Engineer: The target is the bacterial flagellar secretion chaperone FliS: MNTMKEANMRPSMYRNNVNKYAAVQNEAALEDASPHKLIQMLMSGFLMRVNAAKGAIDRGDFEGKSEQISKAIAIVGGLTDGLNAEEGGEIAENLSNLYSYINNRLFQASSENDIAILDEVAGLMRELKEAWDAIPERYL

The starting nanobody is: QLQLVESGGGLVQAGGSMRLSCAASGSIAGYIMGWHRQAPGKQRELVAAIADDVGLYDDSVKGRFTISRDNTKNTVYLQMNSLKVEDTAVYYCARHEFGSGPRAYWGQGTQVTVSS

The two are predicted to dock like this:
Amino acid sequence: MNTMKEANMRPSMYRNNVNKYAAVQNEAALEDASPHKLIQMLMSGFLMRVNAAKGAIDRGDFEGKSEQISKAIAIVGGLTDGLNAEEGGEIAENLSNLYSYINNRLFQASSENDIAILDEVAGLMRELKEAWDAIPERYL
Amino acid sequence: QLQLVESGGGLVQAGGSMRLSCAASGSIAGYIMGWHRQAPGKQRELVAAIADDVGLYDDSVKGRFTISRDNTKNTVYLQMNSLKVEDTAVYYCARHEFGSGPRAYWGQGTQVTVSS
Repeated sequence: MNTMKEANMRPSMYRNNVNKYAAVQNEAALEDASPHKLIQMLMSGFLMRVNAAKGAIDRGDFEGKSEQISKAIAIVGGLTDGLNAEEGGEIAENLSNLYSYINNRLFQASSENDIAILDEVAGLMRELKEAWDAIPERYL
Repeated sequence: QLQLVESGGGLVQAGGSMRLSCAASGSIAGYIMGWHRQAPGKQRELVAAIADDVGLYDDSVKGRFTISRDNTKNTVYLQMNSLKVEDTAVYYCARHEFGSGPRAYWGQGTQVTVSS
């Protein structure tokens, strides 16, 4: 069921979309570079929470795992809410679909205590973060 | 129109603590809220952000500052501990939006002065 929405889960496509989205955002808000830094903080926070959830599973702390995964889901919610695709943002729609996929996988990982799913979503977010971090400072 | 009003700033000695509040005239639930600061002659910088109940921090304040929110009161807080002279700035509350509209709604700011 998620296969059609997942057709665009390849890292290179999402990296290209992130670069294009960031360029539009930076051009529209030349006086305030806070959005780039805020998104970096969100992505770093997500990766930290997923890593903590893996550690909690490894030591059998399933309540701690649930807490960390809930926090990761909240962070992705913030990233998703920032992707207003109202004005024909096809790139934002693709990222929204990716974030929705990540949240569904997080819910499943929590239900099954499945570290492999946590590794999958961390890999996806890491690729997006690398693209986001690589945006040249003059475009911020 | 959403209005954000910061309060709680003032003069404080280095090593001291201070709590800032940001009252919103409308809902903040579901939004990322942020605290920014602008020191004299510097650009405004993001200090802390909160997504739902998850706080995120710039490295310069991590471990000393805590952001929190009360959605039922439409209020965001910044607890600042172990204050340094370098923390002296005007602190601004923001409700962040990433769409094609305004990037954020901003408060008017509150001055925090840390004396040595």

How does it sit?

Analyst: It covers a largely hydrophobic helical patch. Its Ile32, Leu46, His96 and Phe98 gather around target Leu38, its Leu56 rests on target Met41 and Leu42, and its Asp58 forms a salt bridge with target Lys37. Every structure and outcome here comes from computation, with no experimental measurement behind it.

Engineer: What about Phe98Ile with Arg103Ser, in CDR3?

Analyst: Phe98 contacts target Leu38 and Gly82, while Arg103 hydrogen-bonds to target Gln25 and lies against Ala29 and Pro35. The candidate ranks about level, so the start remains the incumbent. Ile98 meets target Asp81 and Ser103 has no steady partner, suggesting that the arginine's contacts are dispensable.

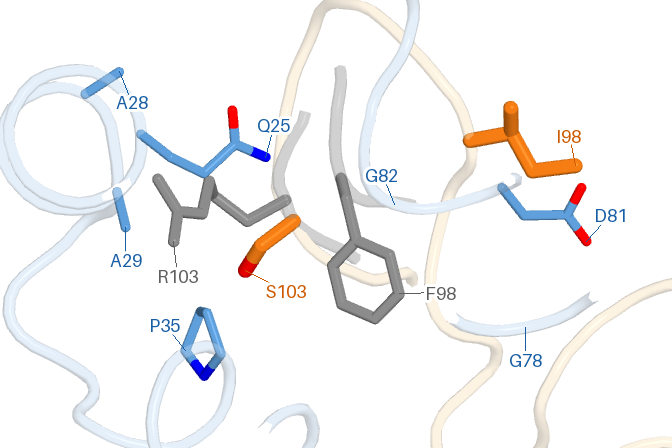
Phe98Ile and Arg103Ser, old side chains gray and new ones orange, with target Gln25, Pro35 and Asp81 in blue. Here and below, any dashes link polar atoms that lie close in one sampled model; the text goes by what most predictions agree on, which may be fewer bonds.

Engineer: And His96Leu with Ala104Val, in the same loop?

Analyst: His96 touches target Leu38, and Ala104 has no lasting contact. This pair ranks higher and becomes the incumbent. Leu96 reaches target Pro35 and Leu38, and Val104 target Ser34 and Pro35, though the salt bridge disappears. Added nonpolar packing probably helps, but neither substitution can be credited alone.

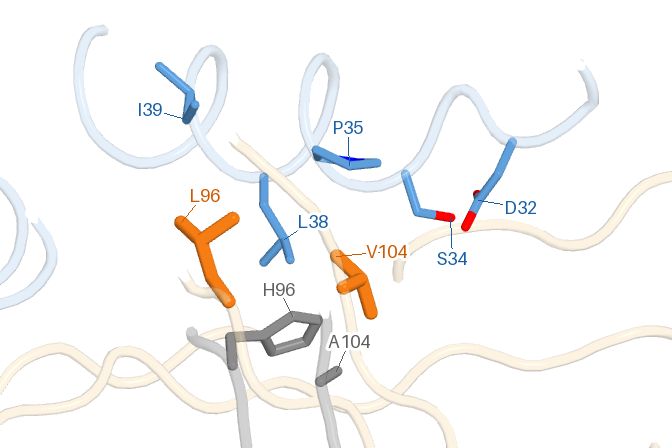
His96Leu and Ala104Val beside target Ser34, Pro35 and Leu38.

Engineer: How does Ala49Tyr with Pro102His fare?

Analyst: Ala49 in CDR2 grazes target Leu38, Met41 and Leu42; Pro102 in CDR3 sits against target Tyr21, Gln25 and Ile39. The candidate ranks far lower, with no reliable pose. Tyrosine may be too bulky so near the central patch.

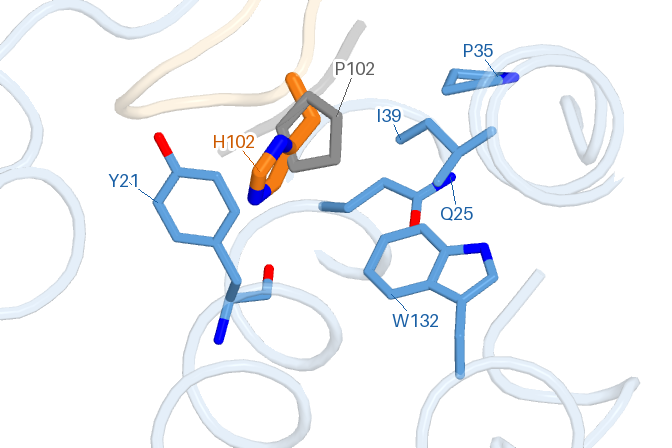
Pro102His laid onto the earlier design's pose, near target Tyr21, Gln25 and Ile39.

Engineer: What of Ile32Tyr with Gly99Lys?

Analyst: Ile32 in CDR1 contacts target Leu42 and Gly78, and Gly99 in CDR3 skims target Tyr21, Asn84, Glu87 and Gly88. A much weaker binder is expected. Tyr32 meets target Leu38 and hydrogen-bonds to the Gly78 backbone, while Lys99 touches target Asp81. However, the pose shifts and binder Leu96 loses its packing, which may outweigh those gains.

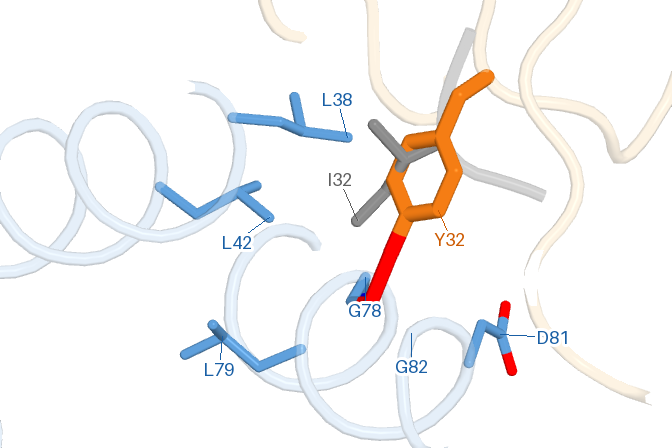
Ile32Tyr with target Leu38, Leu42 and Gly78.

Engineer: And Gly30Pro with Gly55Asp?

Analyst: Gly30 in CDR1 brushes target Asp81, as Gly55 in CDR2 does target Arg49. This ranks far lower. No dependable pose emerges; perhaps one or both loops need glycine's backbone freedom.

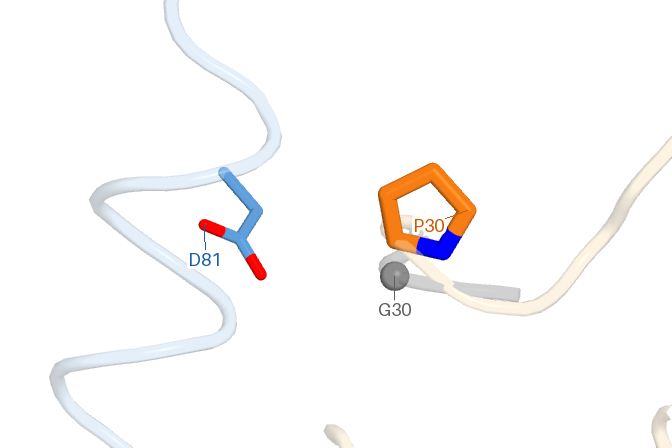
Gly30Pro laid onto the earlier design's pose, beside target Asp81.

Engineer: What happens with Ala49Ser and Gly99Arg?

Analyst: Both original residues make only glancing contact, Ala49 around target Leu38 and Gly99 around target Asn84. The candidate is expected to be a far weaker binder and cannot be placed confidently. Polarity at 49 or bulk at 99 could be responsible.

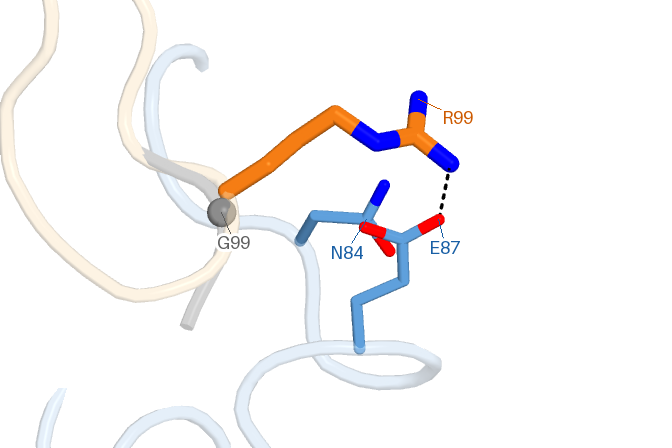
Gly99Arg with target Asn84 and Glu87.

Engineer: How about Asp52Glu with Leu56Ile, in CDR2?

Analyst: Asp52 just reaches target Ala74, and Leu56 covers target Met41, Leu42 and Ile75. The pair ranks much lower. Glu52 rests on that alanine and Ile56 keeps the same partners, so local contacts don't explain it. Elsewhere, some packing against target Tyr21, Pro35 and Leu38 is lost.

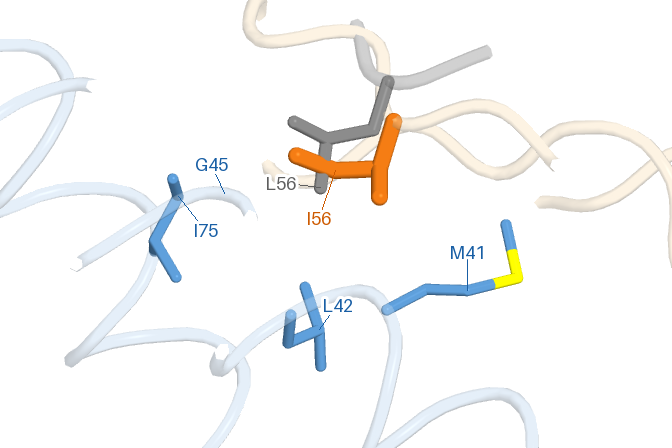
Leu56Ile among target Met41, Leu42 and Ile75.

Engineer: And Ala51Val with Pro102Tyr?

Analyst: Ala51 in CDR2 lightly touches target Ala74 and Ile75; Pro102 still lies on target Tyr21, Gln25 and Ile39. Expected to be a stronger binder, this becomes the incumbent. In a shifted pose, Tyr102 lies along target Ala33, Ser34 and Pro35, Val51 grazes target Leu42, Ala74 and Gly78, and the salt bridge returns. The ring's broad surface may help, though the two substitutions aren't separated.

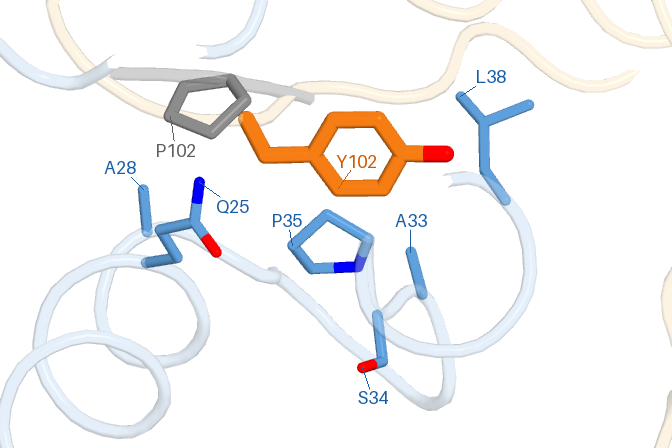
Pro102Tyr near target Ala33, Ser34 and Pro35, with the old binder laid onto the new pose.

Engineer: What does Val51Ile with Ser100Tyr do?

Analyst: Val51 has those light contacts, and Ser100 in CDR3 skims target Asn84 and Glu86. The ranking hardly moves, and the incumbent stays. Ile51 still only brushes the target and Tyr100 finds no stable partner, so the extra bulk apparently adds little.

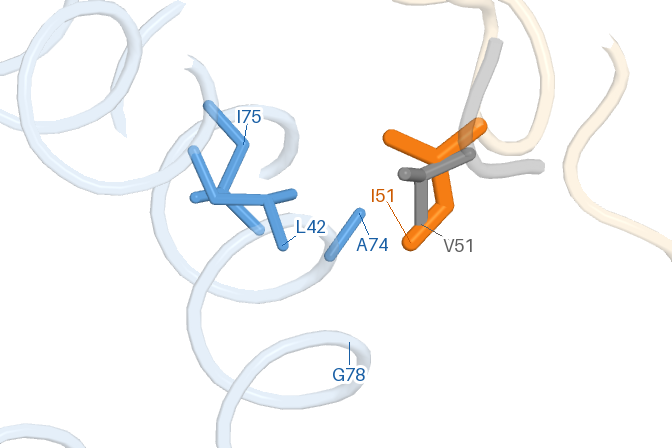
Val51Ile with target Leu42, Ala74, Ile75 and Gly78.

Engineer: And Leu56Phe with Asp58Pro?

Analyst: Leu56 sits on target Met41, Leu42 and Ile75, while Asp58 pairs with target Lys37. This candidate ranks far lower and lacks a trustworthy pose. The ring may crowd the patch, or proline may distort CDR2.

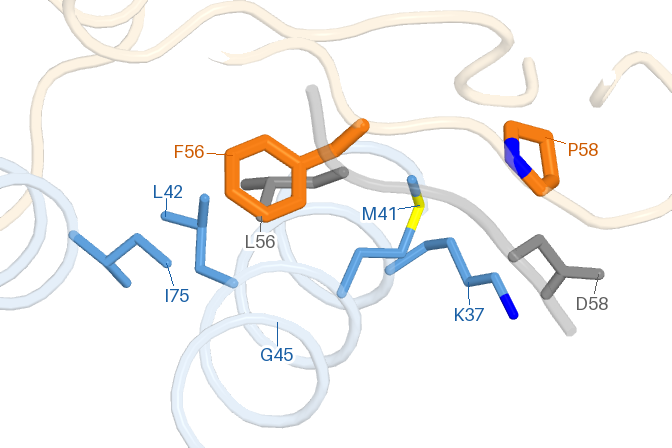
Leu56Phe and Asp58Pro with target Lys37, Met41 and Leu42.

Engineer: How does Val51Phe with Ser100Asn compare?

Analyst: Val51 is marginally in contact with target Leu42, Ala74 and Gly78, and Ser100 with target Asn84 and Glu86. The prediction is a much weaker binder. Phe51 presses on target Ala74 and Gly78, and Asn100 grazes target Glu86. The contacts give no clear cause, though a ring may be too large at 51.

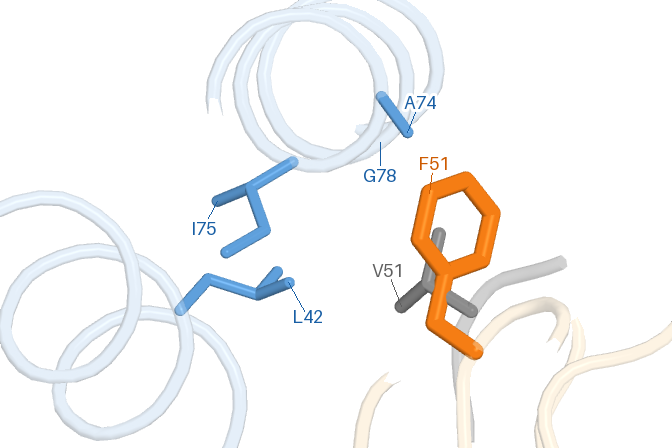
Val51Phe beside target Leu42, Ala74 and Gly78.

Engineer: What about Ile32Thr with Tyr102Phe?

Analyst: Ile32 now contacts target Leu38, and Tyr102 target Ala33, Ser34 and Pro35. It is roughly a tie, leaving the incumbent in place. Thr32 keeps its partner, while Phe102 adds target Ala29, Leu38 and a backbone hydrogen bond with target Leu30. The tyrosine hydroxyl seems unnecessary.

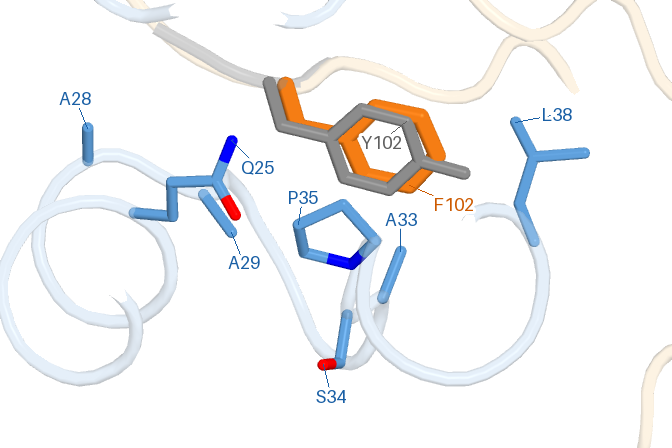
Tyr102Phe with target Ala29, Ala33, Pro35 and Leu38.

Engineer: And Leu56Val with Asp58Glu?

Analyst: Leu56 spans target Met41, Leu42 and Ile75, and Asp58 bridges to target Lys37. The candidate ranks about the same and isn't carried forward. Val56 retains those partners, and Glu58 touches the lysine without a salt bridge, suggesting that the bridge is optional.

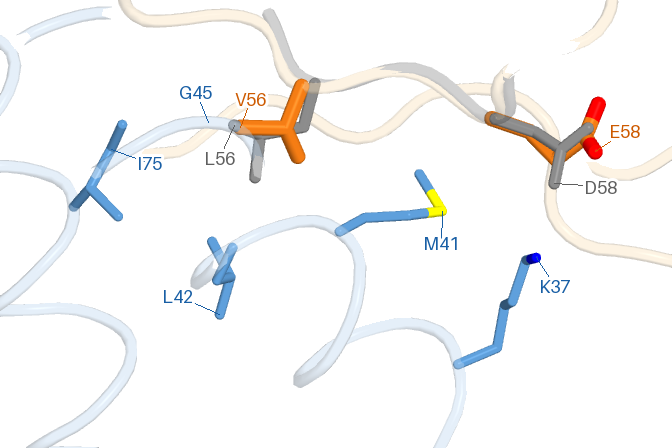
Leu56Val and Asp58Glu near target Lys37, Met41 and Ile75.

Engineer: What comes of Leu96Tyr with Tyr102Glu?

Analyst: Leu96 rests on target Leu38, and Tyr102 on target Ala33 through Pro35. Predicted binding is essentially unchanged, so the incumbent holds. Tyr96 contacts target Ala33 and Leu38, Glu102 moves to target Leu30 and Asn84, and binder Ser100 hydrogen-bonds to target Glu86. These gains may offset packing lost at target Met48 and Ile75.

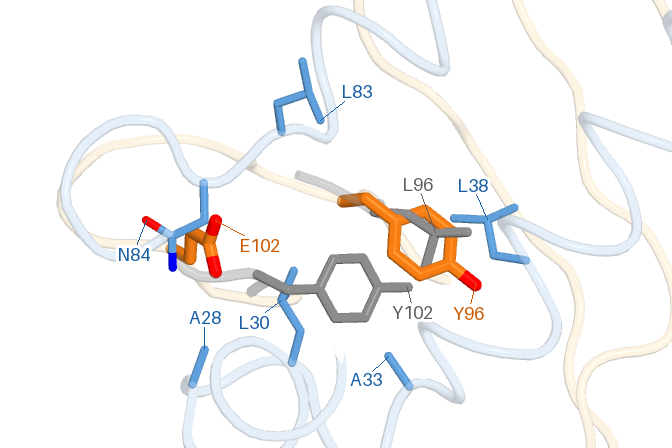
Leu96Tyr and Tyr102Glu near target Leu30, Leu38 and Asn84, with the old binder laid onto the new pose.

Engineer: How about Tyr102Phe with Val104Thr?

Analyst: Tyr102 lies along target Ala33 through Pro35, and Val104 now touches target Ala33. This ranks on a par with the incumbent, which stays. Phe102 adds target Ala29 and Leu38 while Thr104 only brushes its partner, so small effects may cancel.

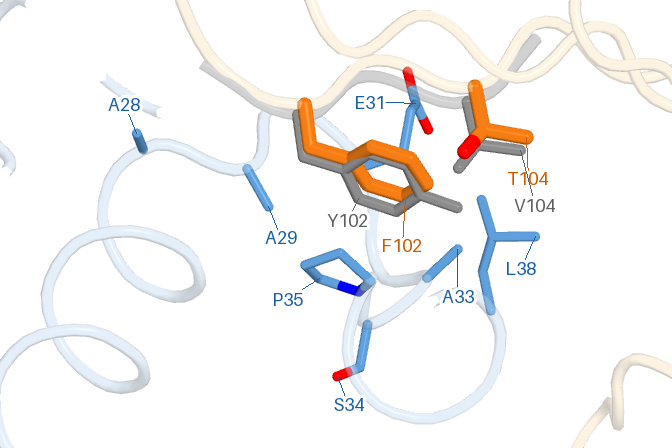
Tyr102Phe and Val104Thr with target Ala29, Ala33, Pro35 and Leu38.

Engineer: Which design is best overall?

Analyst: The one carrying Ala51Val, His96Leu, Pro102Tyr and Ala104Val, which ranks far higher than the start and has a confidently predicted interface: QLQLVESGGGLVQAGGSMRLSCAASGSIAGYIMGWHRQAPGKQRELVAAIVDDVGLYDDSVKGRFTISRDNTKNTVYLQMNSLKVEDTAVYYCARLEFGSGYRVYWGQGTQVTVSS

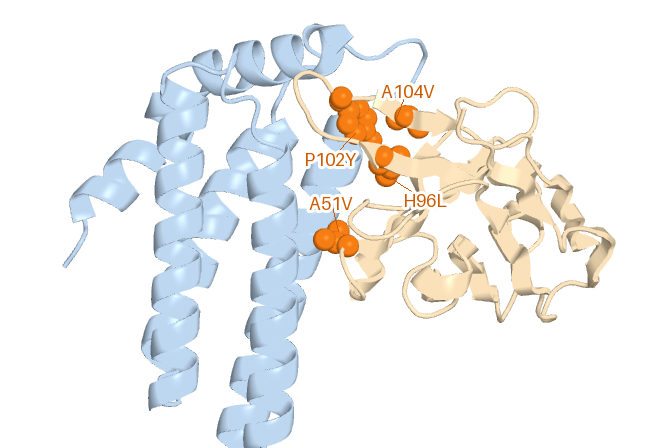
The whole final complex, target pale blue and binder pale orange, with side chains that differ from the start as orange spheres.

Engineer: So what does FliS want from a binder?

Analyst: The predictions favor nonpolar coverage of target Leu38 by binder Ile32, Leu46, Leu96 and Phe98, and of target Met41, Leu42 and Ile75 by binder Leu56, with Val54 alongside. Binder Tyr102 and Val104 extend that surface to the target's Ala33 loop, while binder Asp58 and Lys62 meet target Lys37 and Met48 respectively.

There is latitude: within their pairs, binder Thr32, Ile51, Val56, Glu58, Tyr96, Thr104 and either Phe102 or Glu102 are tolerated. The predictions favor keeping the nanobody's Ala49, Asp52 and glycines at 30, 55 and 99, and avoiding rings at 32, 51 and 56 or proline at 58. Each caution rests on paired substitutions, so the responsible residue remains uncertain.